The target is a Sol i 2/4 venom allergen domain-containing protein from Formicinae ants, and the sequence here may cover just one domain. The binder, a nanobody, sits against a mostly helical surface and an adjoining loop.

Target sequence: MKNLLLVACLLTISFASDPAKVKKFYDSIDTCVQELHTPGVPKKSPLNIEQYTPDIVLCSLHKHDMIDEQGLIIKEKLFENFDNIISDETKLRQAKEIISMCIEQAYQSPVSNYEKTMAVINCGTRVIDLFEKPQ

Starting nanobody: QVQLQESGGGLVQAGGSLRLSCAGSGRTSSIFIMAWFRQAPGKEREFVSSINWNNGNAVYRDSVKGRFTIARDNAANAVYLQMNSLKPEDTAVYYCAALLYDSSIIYWGQGTQVTVSS

Predicted complex (target, then binder):
């Protein structure tokens, strides 16, 4: 009975996404779209996930320092970013489970580190559907 | 829009074997990965094994390598887990999971209990 108001306040603070981090993600995609754009073809939209190619996603991961010196995805950094850009607890848990499954499948394959990273990207890009949208 | 149904769980003595089955129905043509997870009482759900639906690449948790074999039957929309040399530490509820390449949702089965007595 006592401290119920204080507990309610603490519980309501901790689950909002960070709009600056959401914006940073979509800005990185836009930058990567510009860097990889071929003159004479229509420019891809950073808001249309159907247009995200694996090289655009890889470029964005590099800009967030989420690729290590061996060329592999740093799972812990990726999950920390999800904590800031996915506000719904169920969506957050699903995003992490999908990426974990993709990493386990890719990293135990007898292929190069580049191929492992591209396999994770191809497997897990749809988790971007779970991200908060920019305002 | 994939429903998953596990079967084949039960009680077995240490050193014994079980074969788990998982049948999929619904939108099965988009399956990308099928997997087995397990959850022991008081623990978080953990990855056991997965298979790439298209190329058959199989992946295992280190503690089950050489004892467990995952197999697919694409025509039956089914995945199997052959579990040999079972240990008491393998006791858990085993869950089938499916990831579709065009979805951000993991589809889960209801689970099947595996109990390994010493």
């Amino acid at each position: 009975m006592k401290n119920l108001l204080l507990v309610a306040c603490l519980l309501t603070i901790s689950f909002a996404s960070d709009p600056a981090k959401v914006k940073k993600f979509y800005d990185s995609i836009d930058t990567c779209v510009q860097e990889l754009h071929t003159p004479g073809v229509p420019k891809k939209s950073p808001l249309n996930i159907e247009q995200y190619t694996p090289d655009i996603v890889l470029c964005s991961l590099h800009k967030h320092d989420m690729i290590d010196e061996q060329g592999l995805i740093i799972k812990e950094k990726l999950f920390e970013n999800f904590d800031n850009i996915i506000s719904d607890e169920t969506k957050l848990r699903q995003a992490k489970e999908i990426i974990s499954m993709c990493i386990e499948q890719a990293y135990q394959s007898p292929v190069s580190n580049y191929e492992k990273t591209m396999a994770v990207i191809n497997c897990g890009t749809r988790v971007i559907d779970l991200f908060e949208k920019p305002q | 829009q994939v429903q998953l149904q596990e079967s084949g769980g039960g009680l077995v003595q240490a050193g014994g074997s079980l074969r788990l089955s998982c049948a999929g129905s619904g939108r099965t043509s988009s399956i990308f990965i099928m997997a087995w997870f397990r959850q022991a009482p008081g623990k978080e759900r953990e990855f056991v094994s997965s298979i790439n639906w298209n190329n058959g690449n199989a992946v295992y948790r280190d503690s089950v390598k050489g004892r467990f074999t995952i197999a697919r039957d694409n025509a039956a929309n089914a995945v199997y887990l052959q579990m040999n040399s079972l240990k008491p530490e393998d006791t858990a509820v085993y869950y089938c999971a499916a990831l579709l390449y065009d979805s951000s949702i993991i589809y889960w089965g209801q689970g099947t209990q595996v109990t390994v007595s010493s």

All structures and changes in binding described here are computed predictions, unconfirmed by experiment. Residues are numbered sequentially along each chain, without an antibody numbering scheme.

At the start, the binder's I33, F37, L99 and I106 gather around target M101, with the latter two also reaching target I98. In CDR2, S50 and N57 hydrogen-bond to target Q105, while V59 lies against target E104, Q105 and Q108. Every swap is in the binder, and each mutant is compared with the parent, the best design so far.

N52D, in CDR2, is predicted to be beneficial and becomes the parent. Aspartate adds a negative charge at similar size, but like asparagine it only grazes target Q105. Elsewhere, binder I105 comes to rest on target Q94, so the benefit may be indirect.

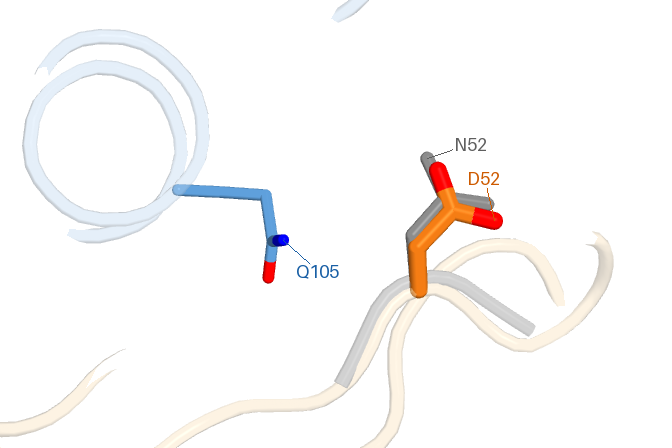
N52D beside target Q105, with the old side chain in gray, the new one in orange and the target in blue. Dashes in these pictures mark polar contacts in a single prediction; some don't hold up in repeat predictions, and the text doesn't count them.

D52L/I105S is predicted to be neutral, and the parent stays. Leucine makes fuller contact with target Q105, while serine in CDR3 exchanges packing against target Q94 for a hydrogen bond. The swaps may each matter little, or they may cancel.

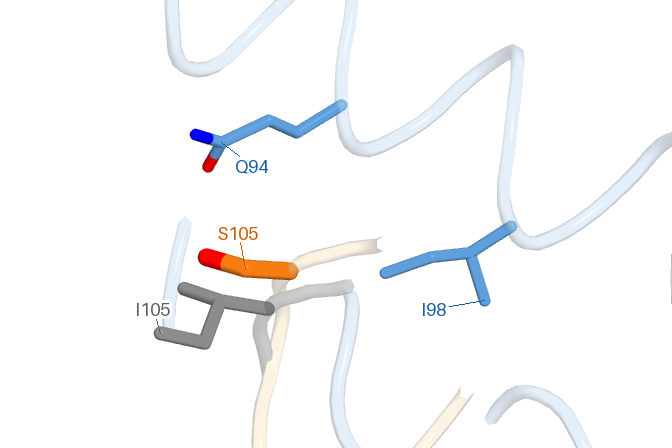
I105S with target Q94 and I98.

F32N/Y101M ranks better, and both swaps are carried forward. In CDR1, asparagine gives up most of the phenylalanine's contact with target C123. In CDR3, methionine only brushes target R126, as tyrosine did. Binder S50 gains a hydrogen bond from its backbone to target Q105, while binder I105 leaves target Q94. Shedding aromatic bulk may let the loops settle differently, but neither swap can be credited alone.

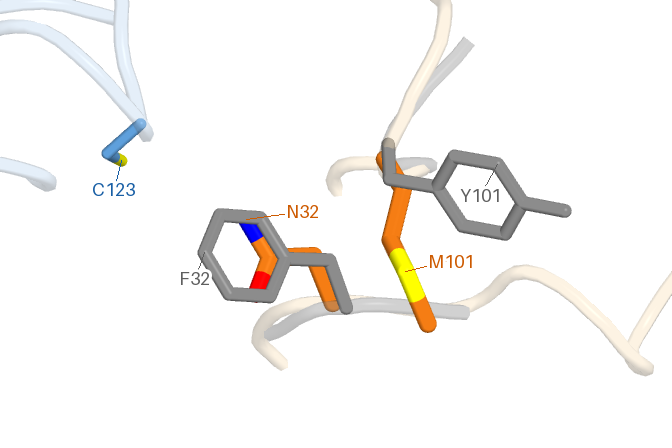
F32N/Y101M with target C123.

For V59S/S104F, the predicted effect is strongly negative. In the parent, V59 covers target E104, Q105 and Q108, and CDR3's S104 fits against target R126 and L130. The mutant cannot be placed reliably, so its contacts are unknown. Lost nonpolar packing and crowding by the new ring are both plausible causes.

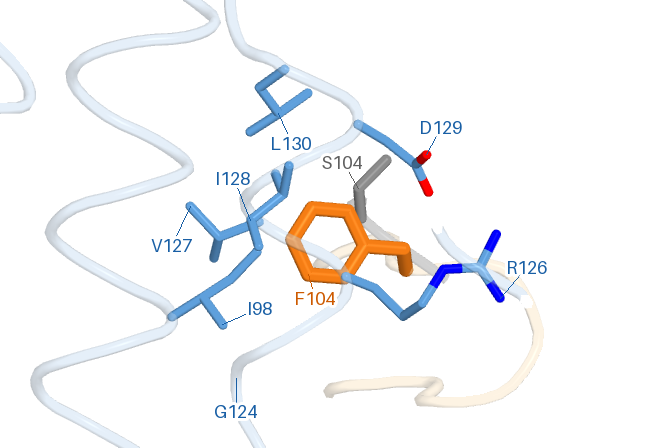
S104F among target residues including I98, R126, V127 and L130.

L99M, in CDR3, is predicted to weaken binding. Leucine rests on target I98, whereas methionine reaches target I98, M101 and C102. Touching more residues need not mean fitting better: branched leucine may suit this hydrophobic patch more than a flexible chain that costs more to hold still.

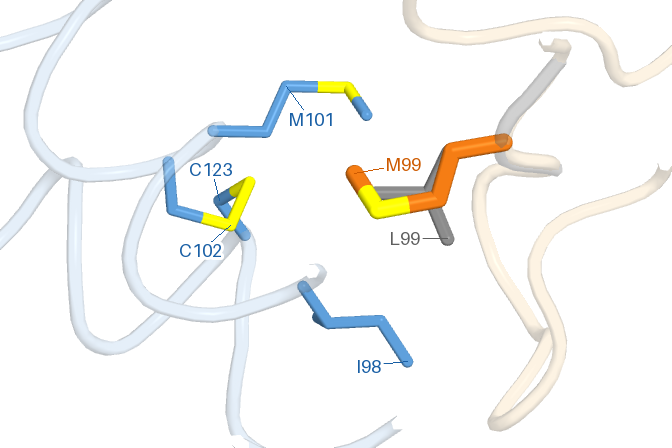
L99M with target I98, M101, C102 and C123.

With S50Q/M101W, the modelled interaction gets much weaker. Serine's hydrogen bonds to target Q105 vanish, and the longer glutamine finds no stable partner. Tryptophan at binder position 101 skims target N122 instead of R126. The nanobody also shifts, separating its F47 from target E104 and its V59 from target Q105, which suggests that the added bulk is poorly accommodated.

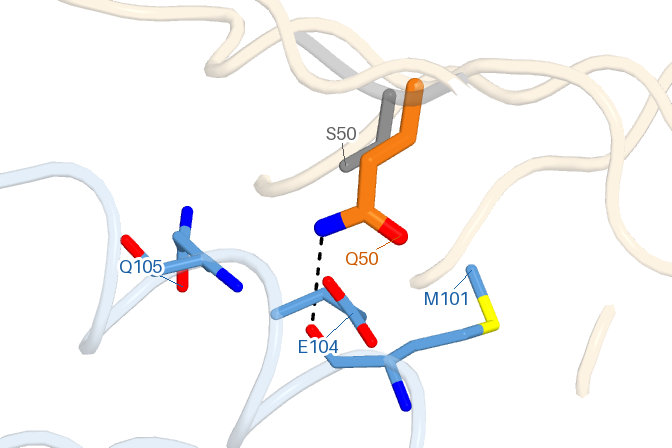
S50Q with target M101, E104 and Q105.

N57R/I106V is predicted to strengthen binding and becomes the parent. N57 had been left only lightly touching target Q105 and S109. Arginine lies against S109 and hydrogen-bonds with Q105, using both its own backbone and the target's. In CDR3, the smaller valine keeps isoleucine's contacts with target E97, I98 and M101. Framework W108 gains a hydrogen bond to target E97, although binder S50 loses its backbone bond and V59 its contact with target E104. The closer engagement at position 57 is a plausible explanation, but the swaps are not tested separately.

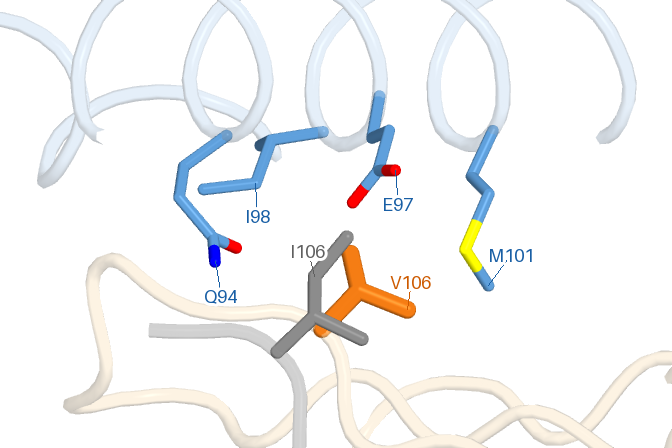
I106V with target Q94, E97, I98 and M101.

V59I/L99R ranks far worse. No dependable binding geometry emerges, leaving only the parent's contacts to reason from. Arginine would bring a charge to where leucine meets the nonpolar target I98 and M101, and isoleucine might crowd target Q105 and Q108.

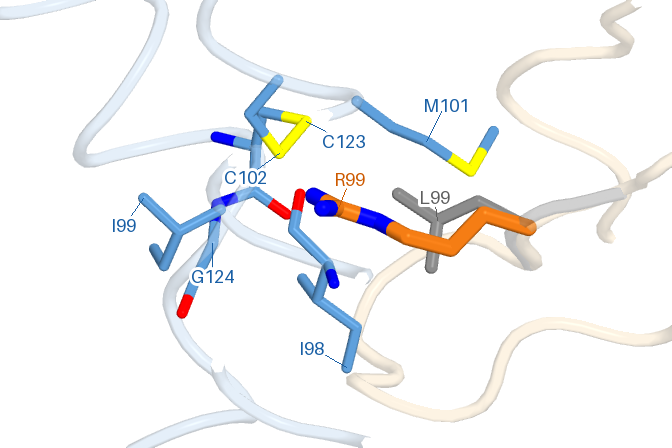
L99R laid onto the parent's pose, near target residues including I98, M101, C102 and C123.

N32F/S50T is predicted to be strongly deleterious. Phenylalanine recovers its contact with target C123, and threonine preserves serine's hydrogen bond to target Q105. However, a bond that the parent now makes from its D52 backbone to Q105 disappears. The ring or threonine's extra methyl may disturb CDR2, though the contacts hardly explain so large a drop.

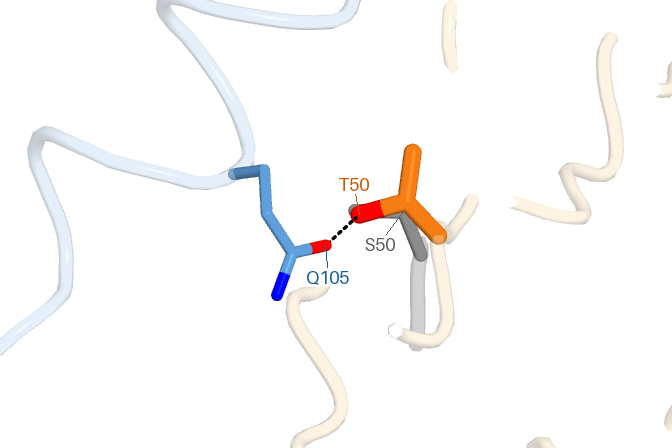
S50T with target Q105.

The predicted effect of N32G/S103R is negative. The parent's N32 lightly touches target C123, and its S103 target I98 and R126, but neither replacement holds a lasting contact. Binder M101 picks up target C123 and binder S104 bonds to the backbone of target R126, while V106 loses target E97. Glycine may loosen CDR1, and arginine may be unwelcome near the positive R126.

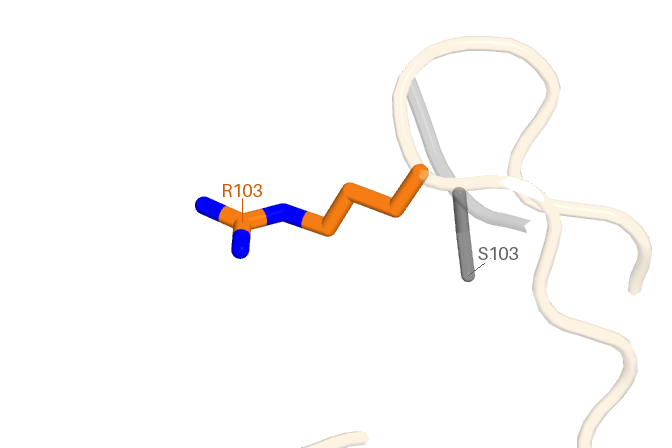
S103R, with no target residue near enough to be drawn.

N32F/I105S ranks worse. Phenylalanine again meets target C123, and serine hydrogen-bonds to target Q94, where this parent's isoleucine packs. Binder S104 loses target R126, and the D52 backbone loses target Q105. That bond disappears in both mutants that restore F32, hinting that the ring gains its contact at CDR2's expense.

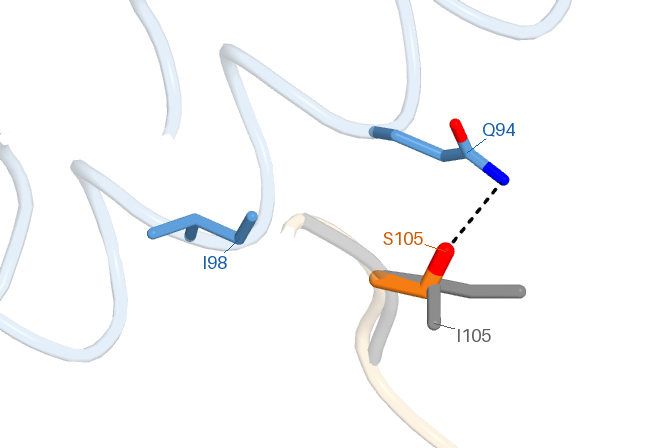
I105S beside target Q94 and I98.

I33V/S103D is predicted to weaken binding greatly. In CDR1, isoleucine spans target M101 and Q105, whereas valine, a carbon shorter, reaches only M101. Aspartate stays at the fringe of target R126 without forming a salt bridge, and serine's faint contact with target I98 is gone. The shorter reach at position 33 may be costly, though aspartate could contribute.

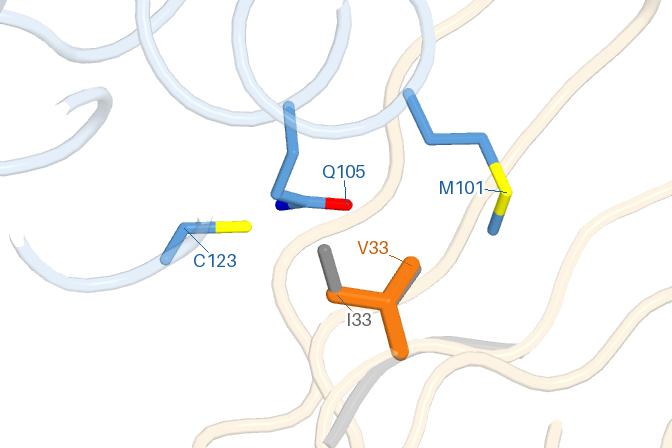
I33V with target M101, Q105 and C123.

V59A/L99S is predicted to be deleterious. Alanine keeps target Q105 and Q108 and adds E104, but serine abandons target I98 and scarcely reaches target M101. Binder S50 regains its backbone bond to target Q105, while R57 loses its bond to that residue's backbone and V106 loses target E97. Stripping nonpolar cover from the hydrophobic patch is a likely cost.

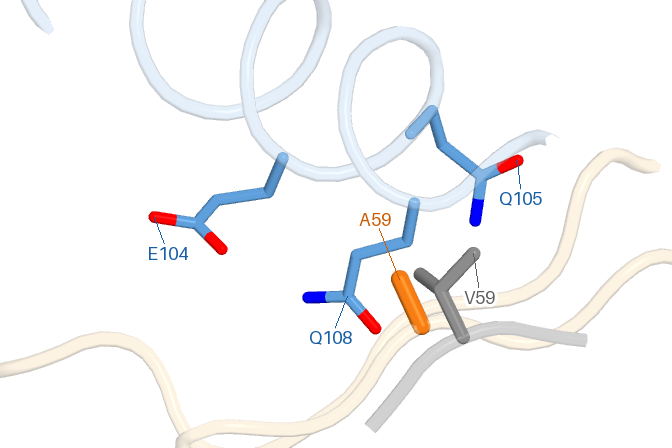
V59A with target E104, Q105 and Q108.

R57L/V59Q makes the modelled interaction far weaker. Leucine retains the contact with target S109 and the bond from its own backbone to target Q105, but lacks arginine's bond to the target backbone. Glutamine leaves Q105 and hydrogen-bonds to target E104. Although binder D52 gains packing against Q105, framework Y60 loses its backbone bond to target Q108 and V106 loses target E97. The new polar contact apparently cannot repay these losses.

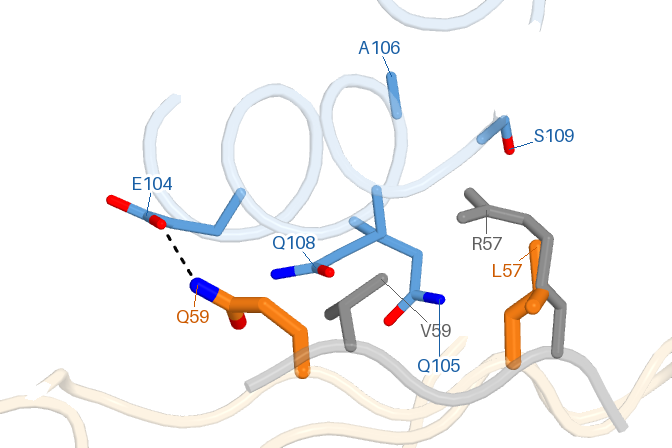
R57L/V59Q with target E104, Q105, A106, Q108 and S109.

N32S/I33V ranks much worse. Serine gives up a marginal contact with target C123, valine again falls short of target Q105, and binder D52 loses its backbone bond there. Both mutants containing I33V fare very poorly, which points to isoleucine's reach, although each carries another swap.

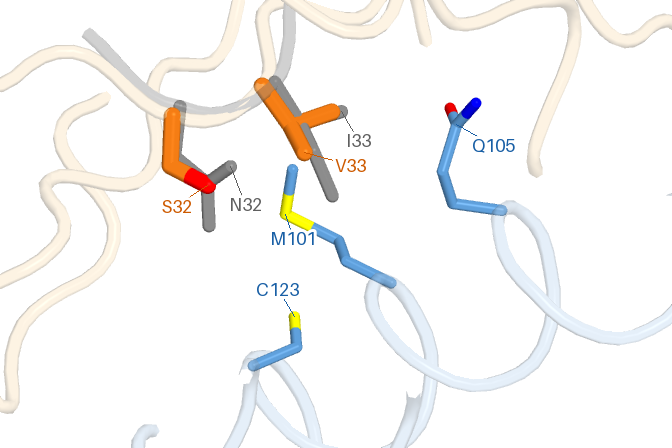
N32S/I33V with target M101, Q105 and C123.

For D52A/S103L, the predicted effect is negative. Alanine only grazes target Q105, without aspartate's backbone hydrogen bond, suggesting that a side chain can matter by positioning its main chain. Leucine adds no packing in return, merely brushing target R126 and losing serine's light touch on target I98.

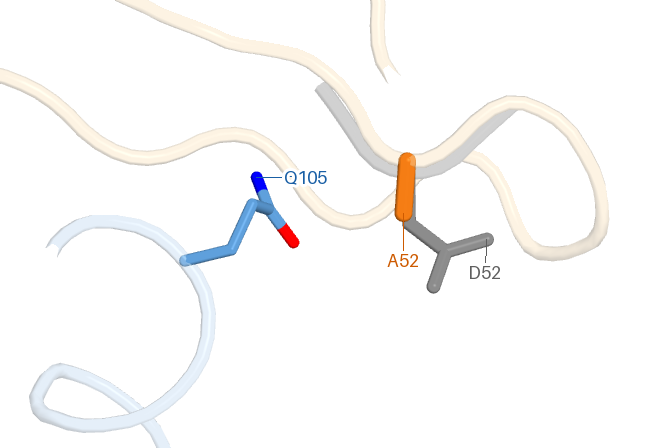
D52A with target Q105.

The best design overall carries F32N/N52D/N57R/Y101M/I106V. It ranks far better than the starting nanobody in predicted binding, and its interface is modelled with confidence.

Final nanobody: QVQLQESGGGLVQAGGSLRLSCAGSGRTSSINIMAWFRQAPGKEREFVSSIDWNNGRAVYRDSVKGRFTIARDNAANAVYLQMNSLKPEDTAVYYCAALLMDSSIVYWGQGTQVTVSS

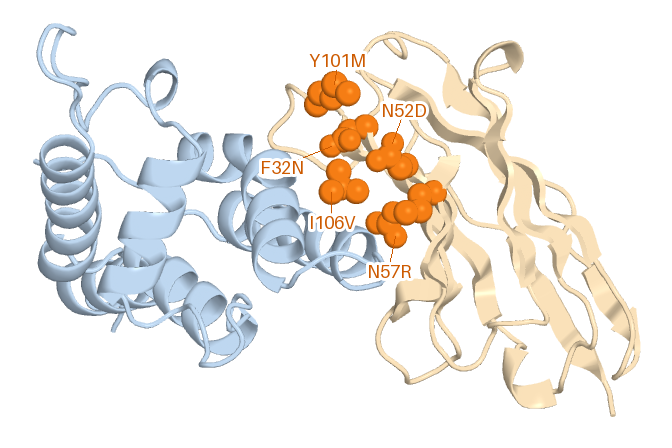
The final complex, with the target in pale blue, the binder in pale orange and side chains that differ from the start as orange spheres.

Against this target, the predictions favor nonpolar cover over target I98 and M101, supplied by the binder's I33, F37, L99 and V106. Shape appears to matter as well as hydrophobicity: leucine is preferred to methionine at 99, and isoleucine probably to valine at 33.

They also favor a hydrogen-bond network around target Q105, built from a small serine at binder position 50, aspartate at 52 and arginine at 57, with a compact valine alongside at 59. Around this core, binder Y60 and W108 hydrogen-bond to target Q108 and E97 respectively, binder I105 rests on target Q94, and the small binder S104 fits against target R126 and L130.

The predictions disfavor polar or charged residues at binder position 99, extra bulk at 50, 103 or 104, and a return to phenylalanine at 32, though these lessons come from paired swaps. An added contact alone is a poor guide, and the favored designs keep both the hydrophobic cover and the network around target Q105.